# A nanobody against the small subunit of an assimilatory nitrite reductase

The target was the assimilatory nitrite reductase (NAD(P)H) small subunit from Acidobacteriota, possibly a single domain of it.

Target sequence: MSWIRITNAADFPLREGRAVTLGGEEIAIFNLGERFLAVSNRCPHRGGPLADGILSGDSVVCPLHAWKVCLTSGEVKRPPEQDACARTFPVKVVDGVVHVQWAAVQAEAA

Starting nanobody, numbered sequentially along the chain: QVQLVESGGGLVQAGGSLRLSCAASGFTVSTHMMRWYRQAPGKEREWVAAIDDDDGETYYADSVKGRFTISRDNAKNTVYLQMNSLKPEDTAVYYCNVRVLASEGYSEQYWGQGTQVTVSA

Structure prediction before any mutation:
Amino acid sequence: MSWIRITNAADFPLREGRAVTLGGEEIAIFNLGERFLAVSNRCPHRGGPLADGILSGDSVVCPLHAWKVCLTSGEVKRPPEQDACARTFPVKVVDGVVHVQWAAVQAEAA
Amino acid sequence: QVQLVESGGGLVQAGGSLRLSCAASGFTVSTHMMRWYRQAPGKEREWVAAIDDDDGETYYADSVKGRFTISRDNAKNTVYLQMNSLKPEDTAVYYCNVRVLASEGYSEQYWGQGTQVTVSA
């Protein structure tokens, strides 16, 4: 796993998401003010773009079918009966620049 | 370390009531979505109820709606399931469940040992 430089934290509007692509994988990164959180951009339901969703607390509501996905754990909170989860990615800000921890899966790199 | 311990199960007549408790440790119930599931012999585990960590919004499976109430006591770090108007088909082992973020951005599900509820006709 490597820390990948993304862009300046100032380029992320407060309480909005931005999608980035790392190795063919789309990652949604959200500015929550005092911290950044990142999940797969594909909603566990049908792949809706979570970066385009509406933040609700520390969760995002997918724009396609309004599934609510927790940004800290990746779990689907609504509908509550679904045992589904979006992958989360560690995020840090160093010298005003957002970094995401990501690595290509070894089997796929072959 | 995350632990969930259910209690309060037992034998009860149809139409009766029970309150299940789920004592949690290793995380804070008020900041996590907490769920109850149940599993009858020979059946798949099914979701029963949930309580949201944001505003405490509650959700119920259609089969228990109006009869069961999920709640939490944040001071005791405990979640409850009040079960009223119990029916023989509610007979099952009831499990408390939480998903907690582990290291490196991955989350893990945790389950309690379960508590048996038996509803006699």

All structures and binding outcomes here are computed predictions, with no measured affinities behind them.

## CDR2 and CDR3

The first variant combined D52Y in CDR2 with Y106W in CDR3 and ranked lower than the starting nanobody. One mutation traded a negative charge for an aromatic ring, and the other enlarged a ring. Neither design had a reliable placement on the target, so contacts could not explain the difference.

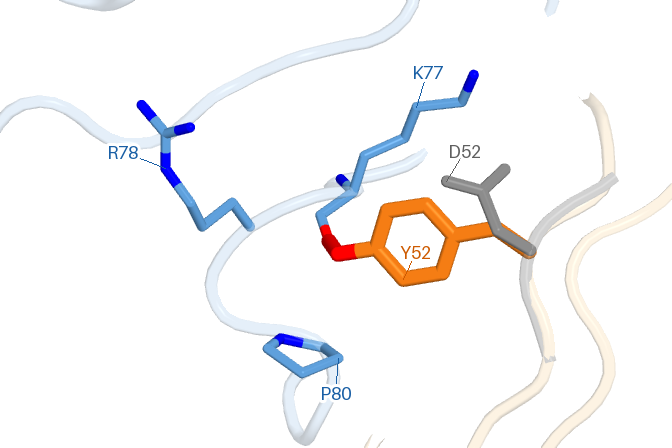
D52Y near target Lys77, Arg78 and Pro80, with the old binder laid onto the new pose, the old side chain gray, the new one orange and target residues blue. Only one of the repeated predictions is pictured each time, with dashes for its possible hydrogen bonds; the text goes by what most predictions agree on, which may be fewer bonds.

Y59G, in CDR2, also gave a poorer predicted binder. Glycine removed the aromatic side chain and allowed the backbone more freedom, but the binding mode remained uncertain. The starting sequence stayed the parent, the design on which the next mutation was made.

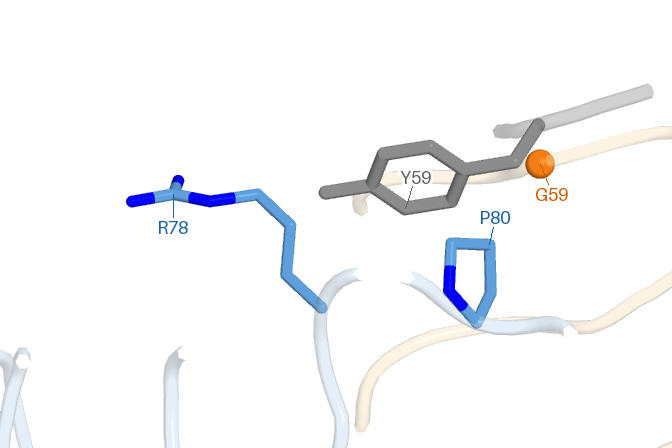
Y59G with target Arg78 and Pro80.

## CDR1 and CDR2

M33F, in CDR1, was predicted to improve binding greatly. With Met33 the nanobody had no settled position, whereas with Phe33 it docked convincingly, the ring resting against target Lys77 and Pro80. A rigid, flat ring probably suited the proline and the hydrocarbon part of the lysine better than a flexible methionine did. This variant became the parent.

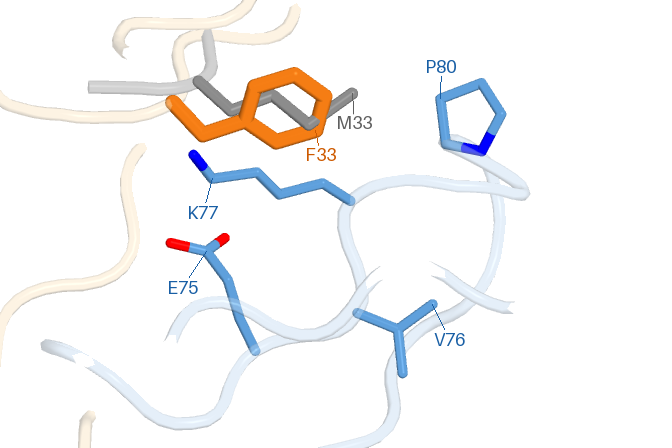
M33F with target Glu75, Val76, Lys77 and Pro80.

Together, D54L in CDR2 and L101Q in CDR3 made the nanobody much less likely to bind, by the model. Binder Asp54 had formed a salt bridge with target Lys77, lain against Gly57, and hydrogen-bonded to Ser59 and the backbone of Asp58, despite sitting near that residue's like charge. Binder Leu101 had only grazed target Thr72 and Thr88. The variant had no dependable pose. Leucine could not have supplied the aspartate's polar bonds, but the two mutations' effects could not be separated.

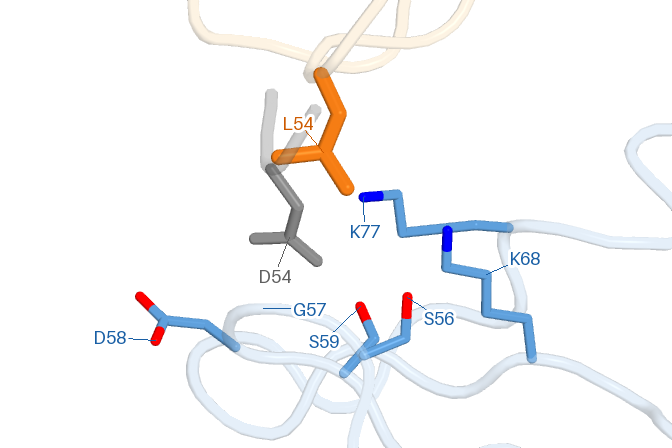
D54L with target Ser56, Gly57, Asp58, Ser59, Lys68 and Lys77.

## Around target Ser73, Glu75 and Asp83

The calculation strongly disfavored S107Q in CDR3. Binder Ser107 had nestled against target Ser73 and hydrogen-bonded to its backbone. With glutamine, the complex was no longer well defined, suggesting that a longer polar side chain did not fit this close approach.

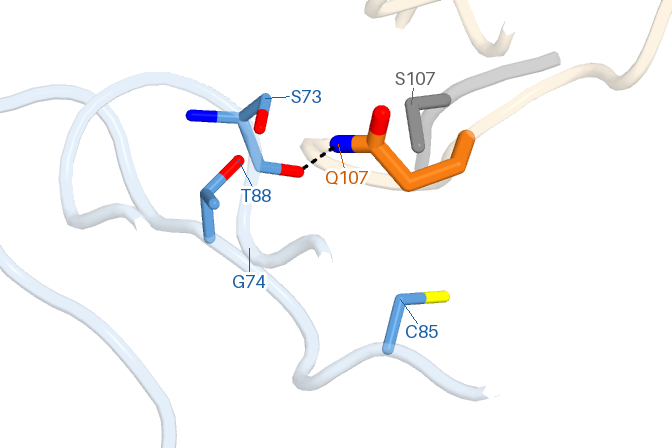
S107Q with target Ser73, Gly74, Cys85 and Thr88.

R35Y, in CDR1, ranked far below the parent. Binder Arg35 had made a salt bridge with target Glu75 and hydrogen bonds to the backbone of Val76 and Pro80. Tyrosine lacks both the charge and arginine's array of hydrogen-bond donors, which plausibly explained why the variant could not be placed reliably.

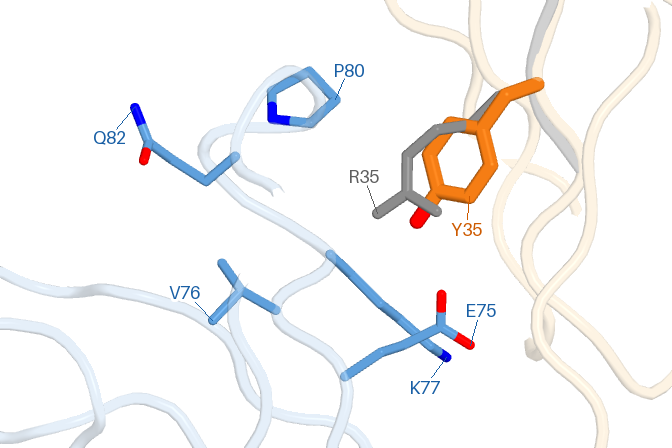
R35Y laid onto the parent's pose, with target Glu75, Val76, Lys77, Pro80 and Gln82.

L101I, in CDR3, produced a much poorer predicted binder. Where leucine had brushed target Thr72 and Thr88, isoleucine packed against both and against Ser73 as well. The contacts did not explain the result, since fuller packing would ordinarily seem helpful. Branching closer to the backbone may have suited the loop less well.

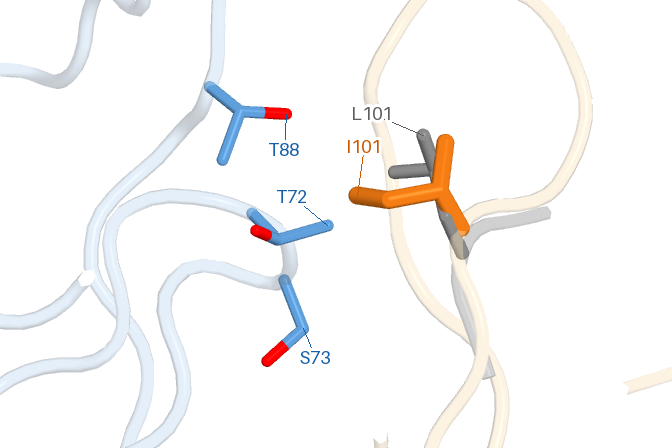
L101I with target Thr72, Ser73 and Thr88.

Pairing the CDR1 reversion F33M with Q109E in CDR3 was predicted to impair binding severely. In the parent, Phe33 had covered target Lys77 and Pro80, and Gln109 had hydrogen-bonded to target Asp83. The variant lost its defined pose. Removing the ring could have been enough, though glutamate might also have been repelled by Asp83. The parent still carried only M33F.

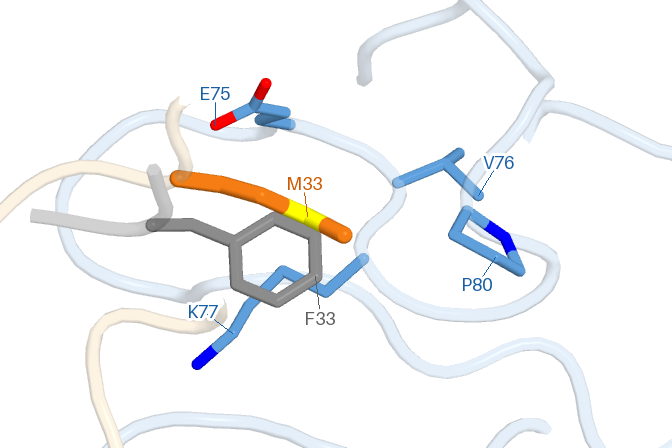
F33M with target Glu75, Val76, Lys77 and Pro80.

## CDR3 beside target Arg87

Y106W, this time alone and on the Phe33 parent, gave a better predicted binder. Tyrosine had lain against target Arg87, while tryptophan reached Ala86 too, and the backbone of binder Glu104 gained a hydrogen bond to Arg87. The broader ring probably covered this stretch of target loop more fully. The mutation was kept, showing that a change from a lower-ranked pair can merit a separate test.

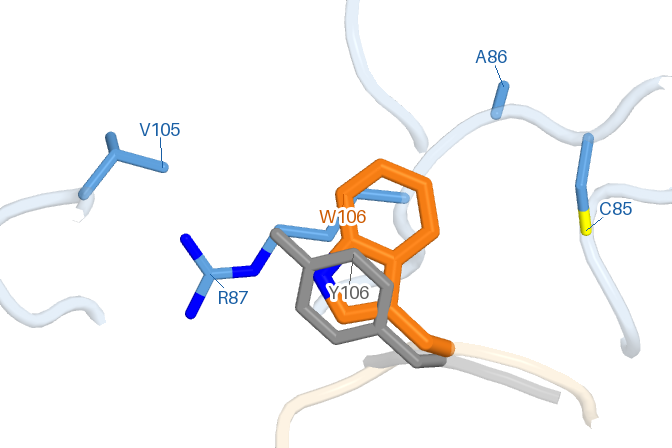
Y106W with target Cys85, Ala86, Arg87 and Val105.

The neighbouring CDR3 mutations S103P and E104S together ranked higher than the parent. Neither serine nor proline at binder position 103 held a lasting contact with the target. Ser104 only skimmed target Arg87, without the backbone hydrogen bond that Glu104 had made, and binder Asp54 lost its hydrogen bond to target Ser59. These losses did not account for the gain. Proline may have stiffened the loop in a useful shape, but neither mutation was tested alone. Both were carried forward.

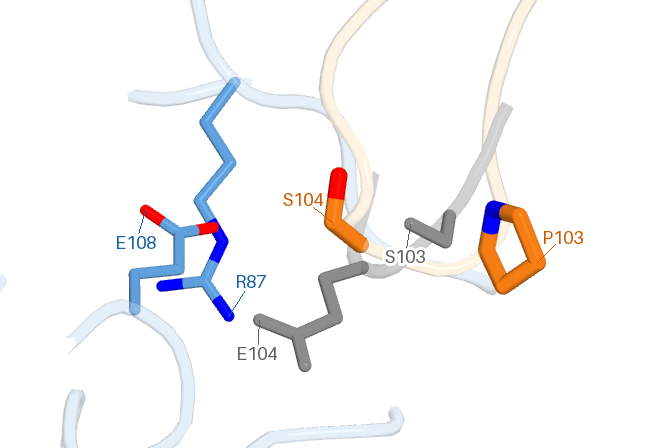
S103P and E104S with target Arg87 and Glu108.

## Target Glu75, Thr88 and Ser73

Repeated on this parent, R35Y was again heavily disfavored by the calculation. Binder Arg35 had still paired with target Glu75 and bonded to the backbone of Val76 and Pro80, and tyrosine again left the docking unresolved. The changes in CDR3 had apparently not eased the dependence on this CDR1 arginine.

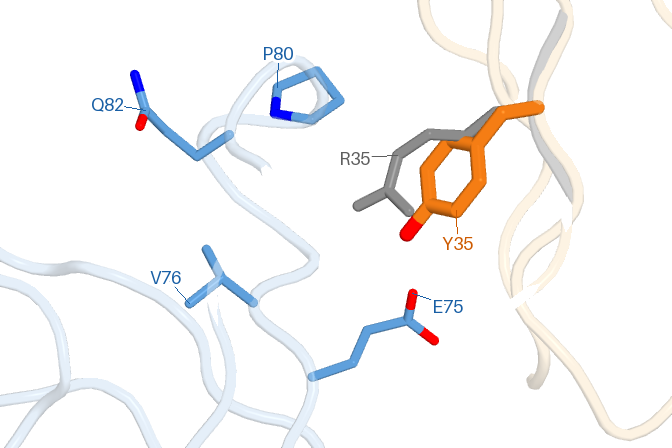
R35Y laid onto the parent's pose, with target Glu75, Val76, Pro80 and Gln82.

With L101F in CDR3, the model judged binding far less likely. Binder Leu101 had packed against target Thr88 in this parent, and the phenylalanine variant found no reliable placement. Taken with the isoleucine and glutamine variants, this suggested a need for leucine's particular shape, beyond hydrophobicity alone.

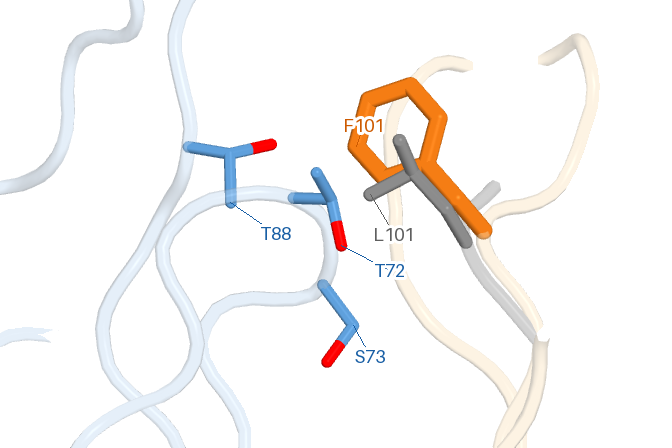
L101F laid onto the parent's pose, with target Thr72, Ser73 and Thr88.

S107G, also in CDR3, ranked lower than the parent. Serine had hydrogen-bonded to the backbone of target Ser73, and glycine kept a link to it through its own backbone. Elsewhere, binder Asp54 regained its bond to target Ser59, and binder Tyr59 met target Arg78. The contacts offered no clear reason for the decline. Serine may have been small enough to fit where glutamine was not, while leaving the loop less flexible than glycine did.

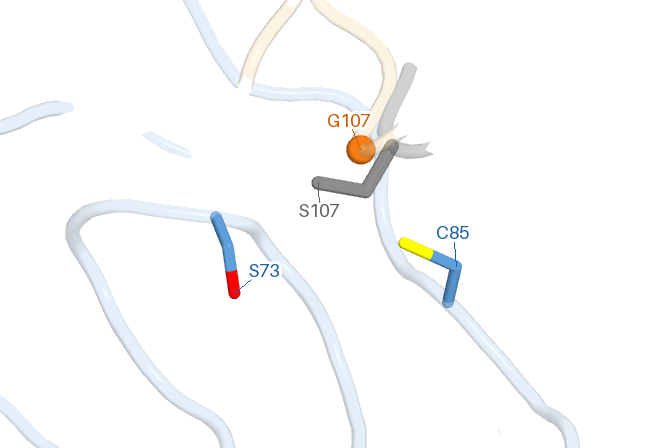
S107G with target Ser73 and Cys85.

## The charged contacts of CDR2 and CDR3

A variant carrying Y59K in CDR2 and R99N in CDR3 was a far poorer predicted binder. Lysine rested on target Pro80, as tyrosine had. Binder Arg99 had packed against target Glu75 and Cys85 and formed a salt bridge with Asp83. Asparagine still lay against Glu75 and hydrogen-bonded to it, but engaged neither Cys85 nor Asp83. The lost reach and charge were a plausible cause, although Y59K may have contributed.

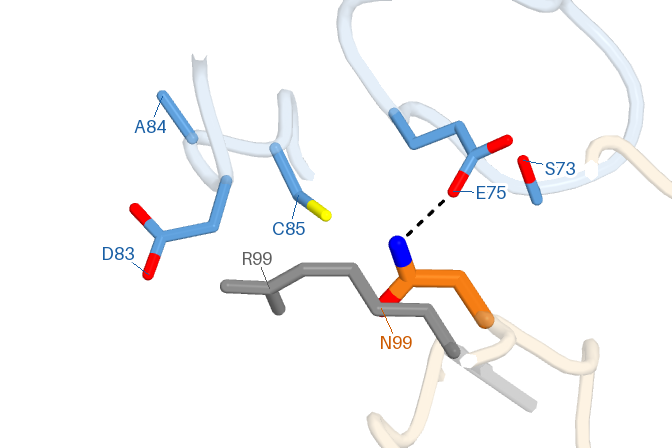
R99N with target Ser73, Glu75, Asp83, Ala84 and Cys85.

D54T in CDR2, combined with S107G in CDR3, was predicted to impair binding sharply. Threonine removed the like-charge pairing of binder Asp54 with target Asp58 and made only glancing contact with Lys77. Gly107 lightly touched target Ser73 and Cys85, without serine's hydrogen bond. The backbone of binder Ser104 gained a bond to target Arg87, but binder Asp52 lost its salt bridge with target Lys68. Because S107G alone had cost less, D54T seemed to add to the penalty, perhaps by unsettling CDR2.

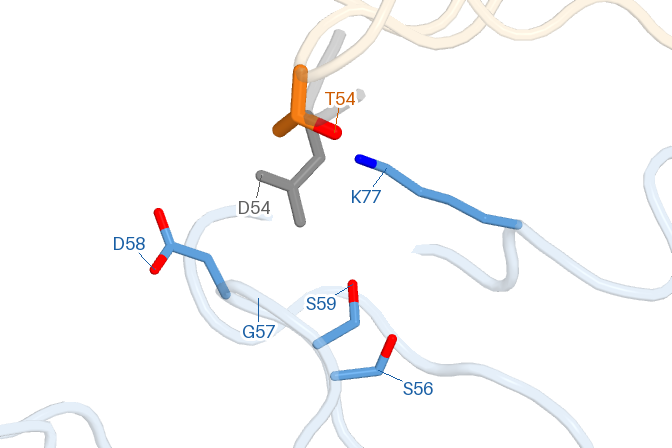
D54T with target Ser56, Gly57, Asp58, Ser59 and Lys77.

W106L, in CDR3, fell far below the parent in the ranking. Tryptophan had spread across target Cys85, Ala86 and Arg87, whereas leucine merely grazed Thr88. Along with the earlier tyrosine, this pointed to a preference for a broad aromatic surface. The parent was retained.

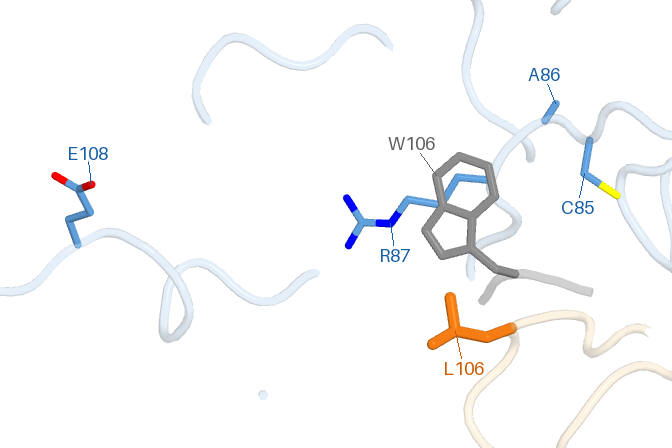
W106L with target Cys85, Ala86, Arg87 and Glu108.

## What this target wants from a binder

The best design carried M33F, S103P, E104S and Y106W. It ranked far higher than the starting nanobody and had a confidently modelled interface.

Final sequence: QVQLVESGGGLVQAGGSLRLSCAASGFTVSTHFMRWYRQAPGKEREWVAAIDDDDGETYYADSVKGRFTISRDNAKNTVYLQMNSLKPEDTAVYYCNVRVLAPSGWSEQYWGQGTQVTVSA

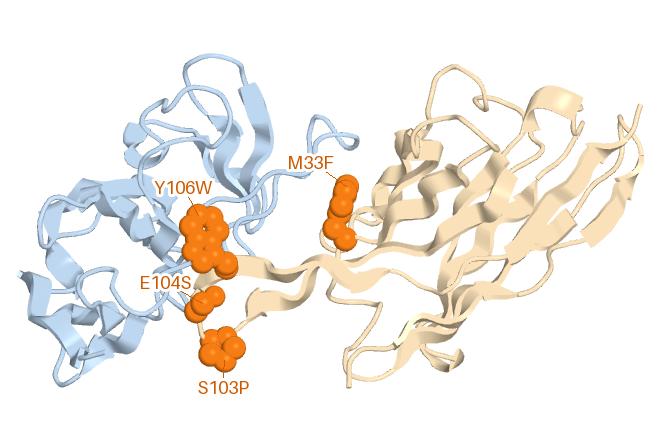
The final complex, with the target pale blue, the binder pale orange and the side chains that differ from the start as orange spheres.

The predictions favored aromatic rings at two places on a largely loop-built site: binder Phe33 against target Glu75, Lys77 and Pro80, and binder Trp106 across target Cys85 to Arg87. Binder Tyr59 and framework Trp47 also packed on target Pro80, with Trp47 extending to Glu81.

Complementary charges accompanied this packing. Binder Arg35 paired with target Glu75 and bonded to the nearby backbone, while binder Arg99 paired with target Asp83. In CDR2, Asp52 bridged to target Lys68 and Lys77, and Asp53 to Lys77. Of these binder residues, only Arg35 was tested alone.

Along CDR3, the calculation preferred leucine at 101 against target Thr88, serine at 107 against the target Ser73 backbone, and Pro103 with Ser104 as a pair. Binder Gly105 added backbone hydrogen bonding to target Thr88, and binder Gln109 bonded to target Asp83.

The predictions argued against tyrosine at binder position 35, isoleucine or phenylalanine at 101, leucine at 106, and glutamine or glycine at 107. Both variants that replaced Asp54 also ranked much lower, though each carried another mutation. Neither adding contacts nor removing an apparent charge clash was enough to ensure a better predicted binder.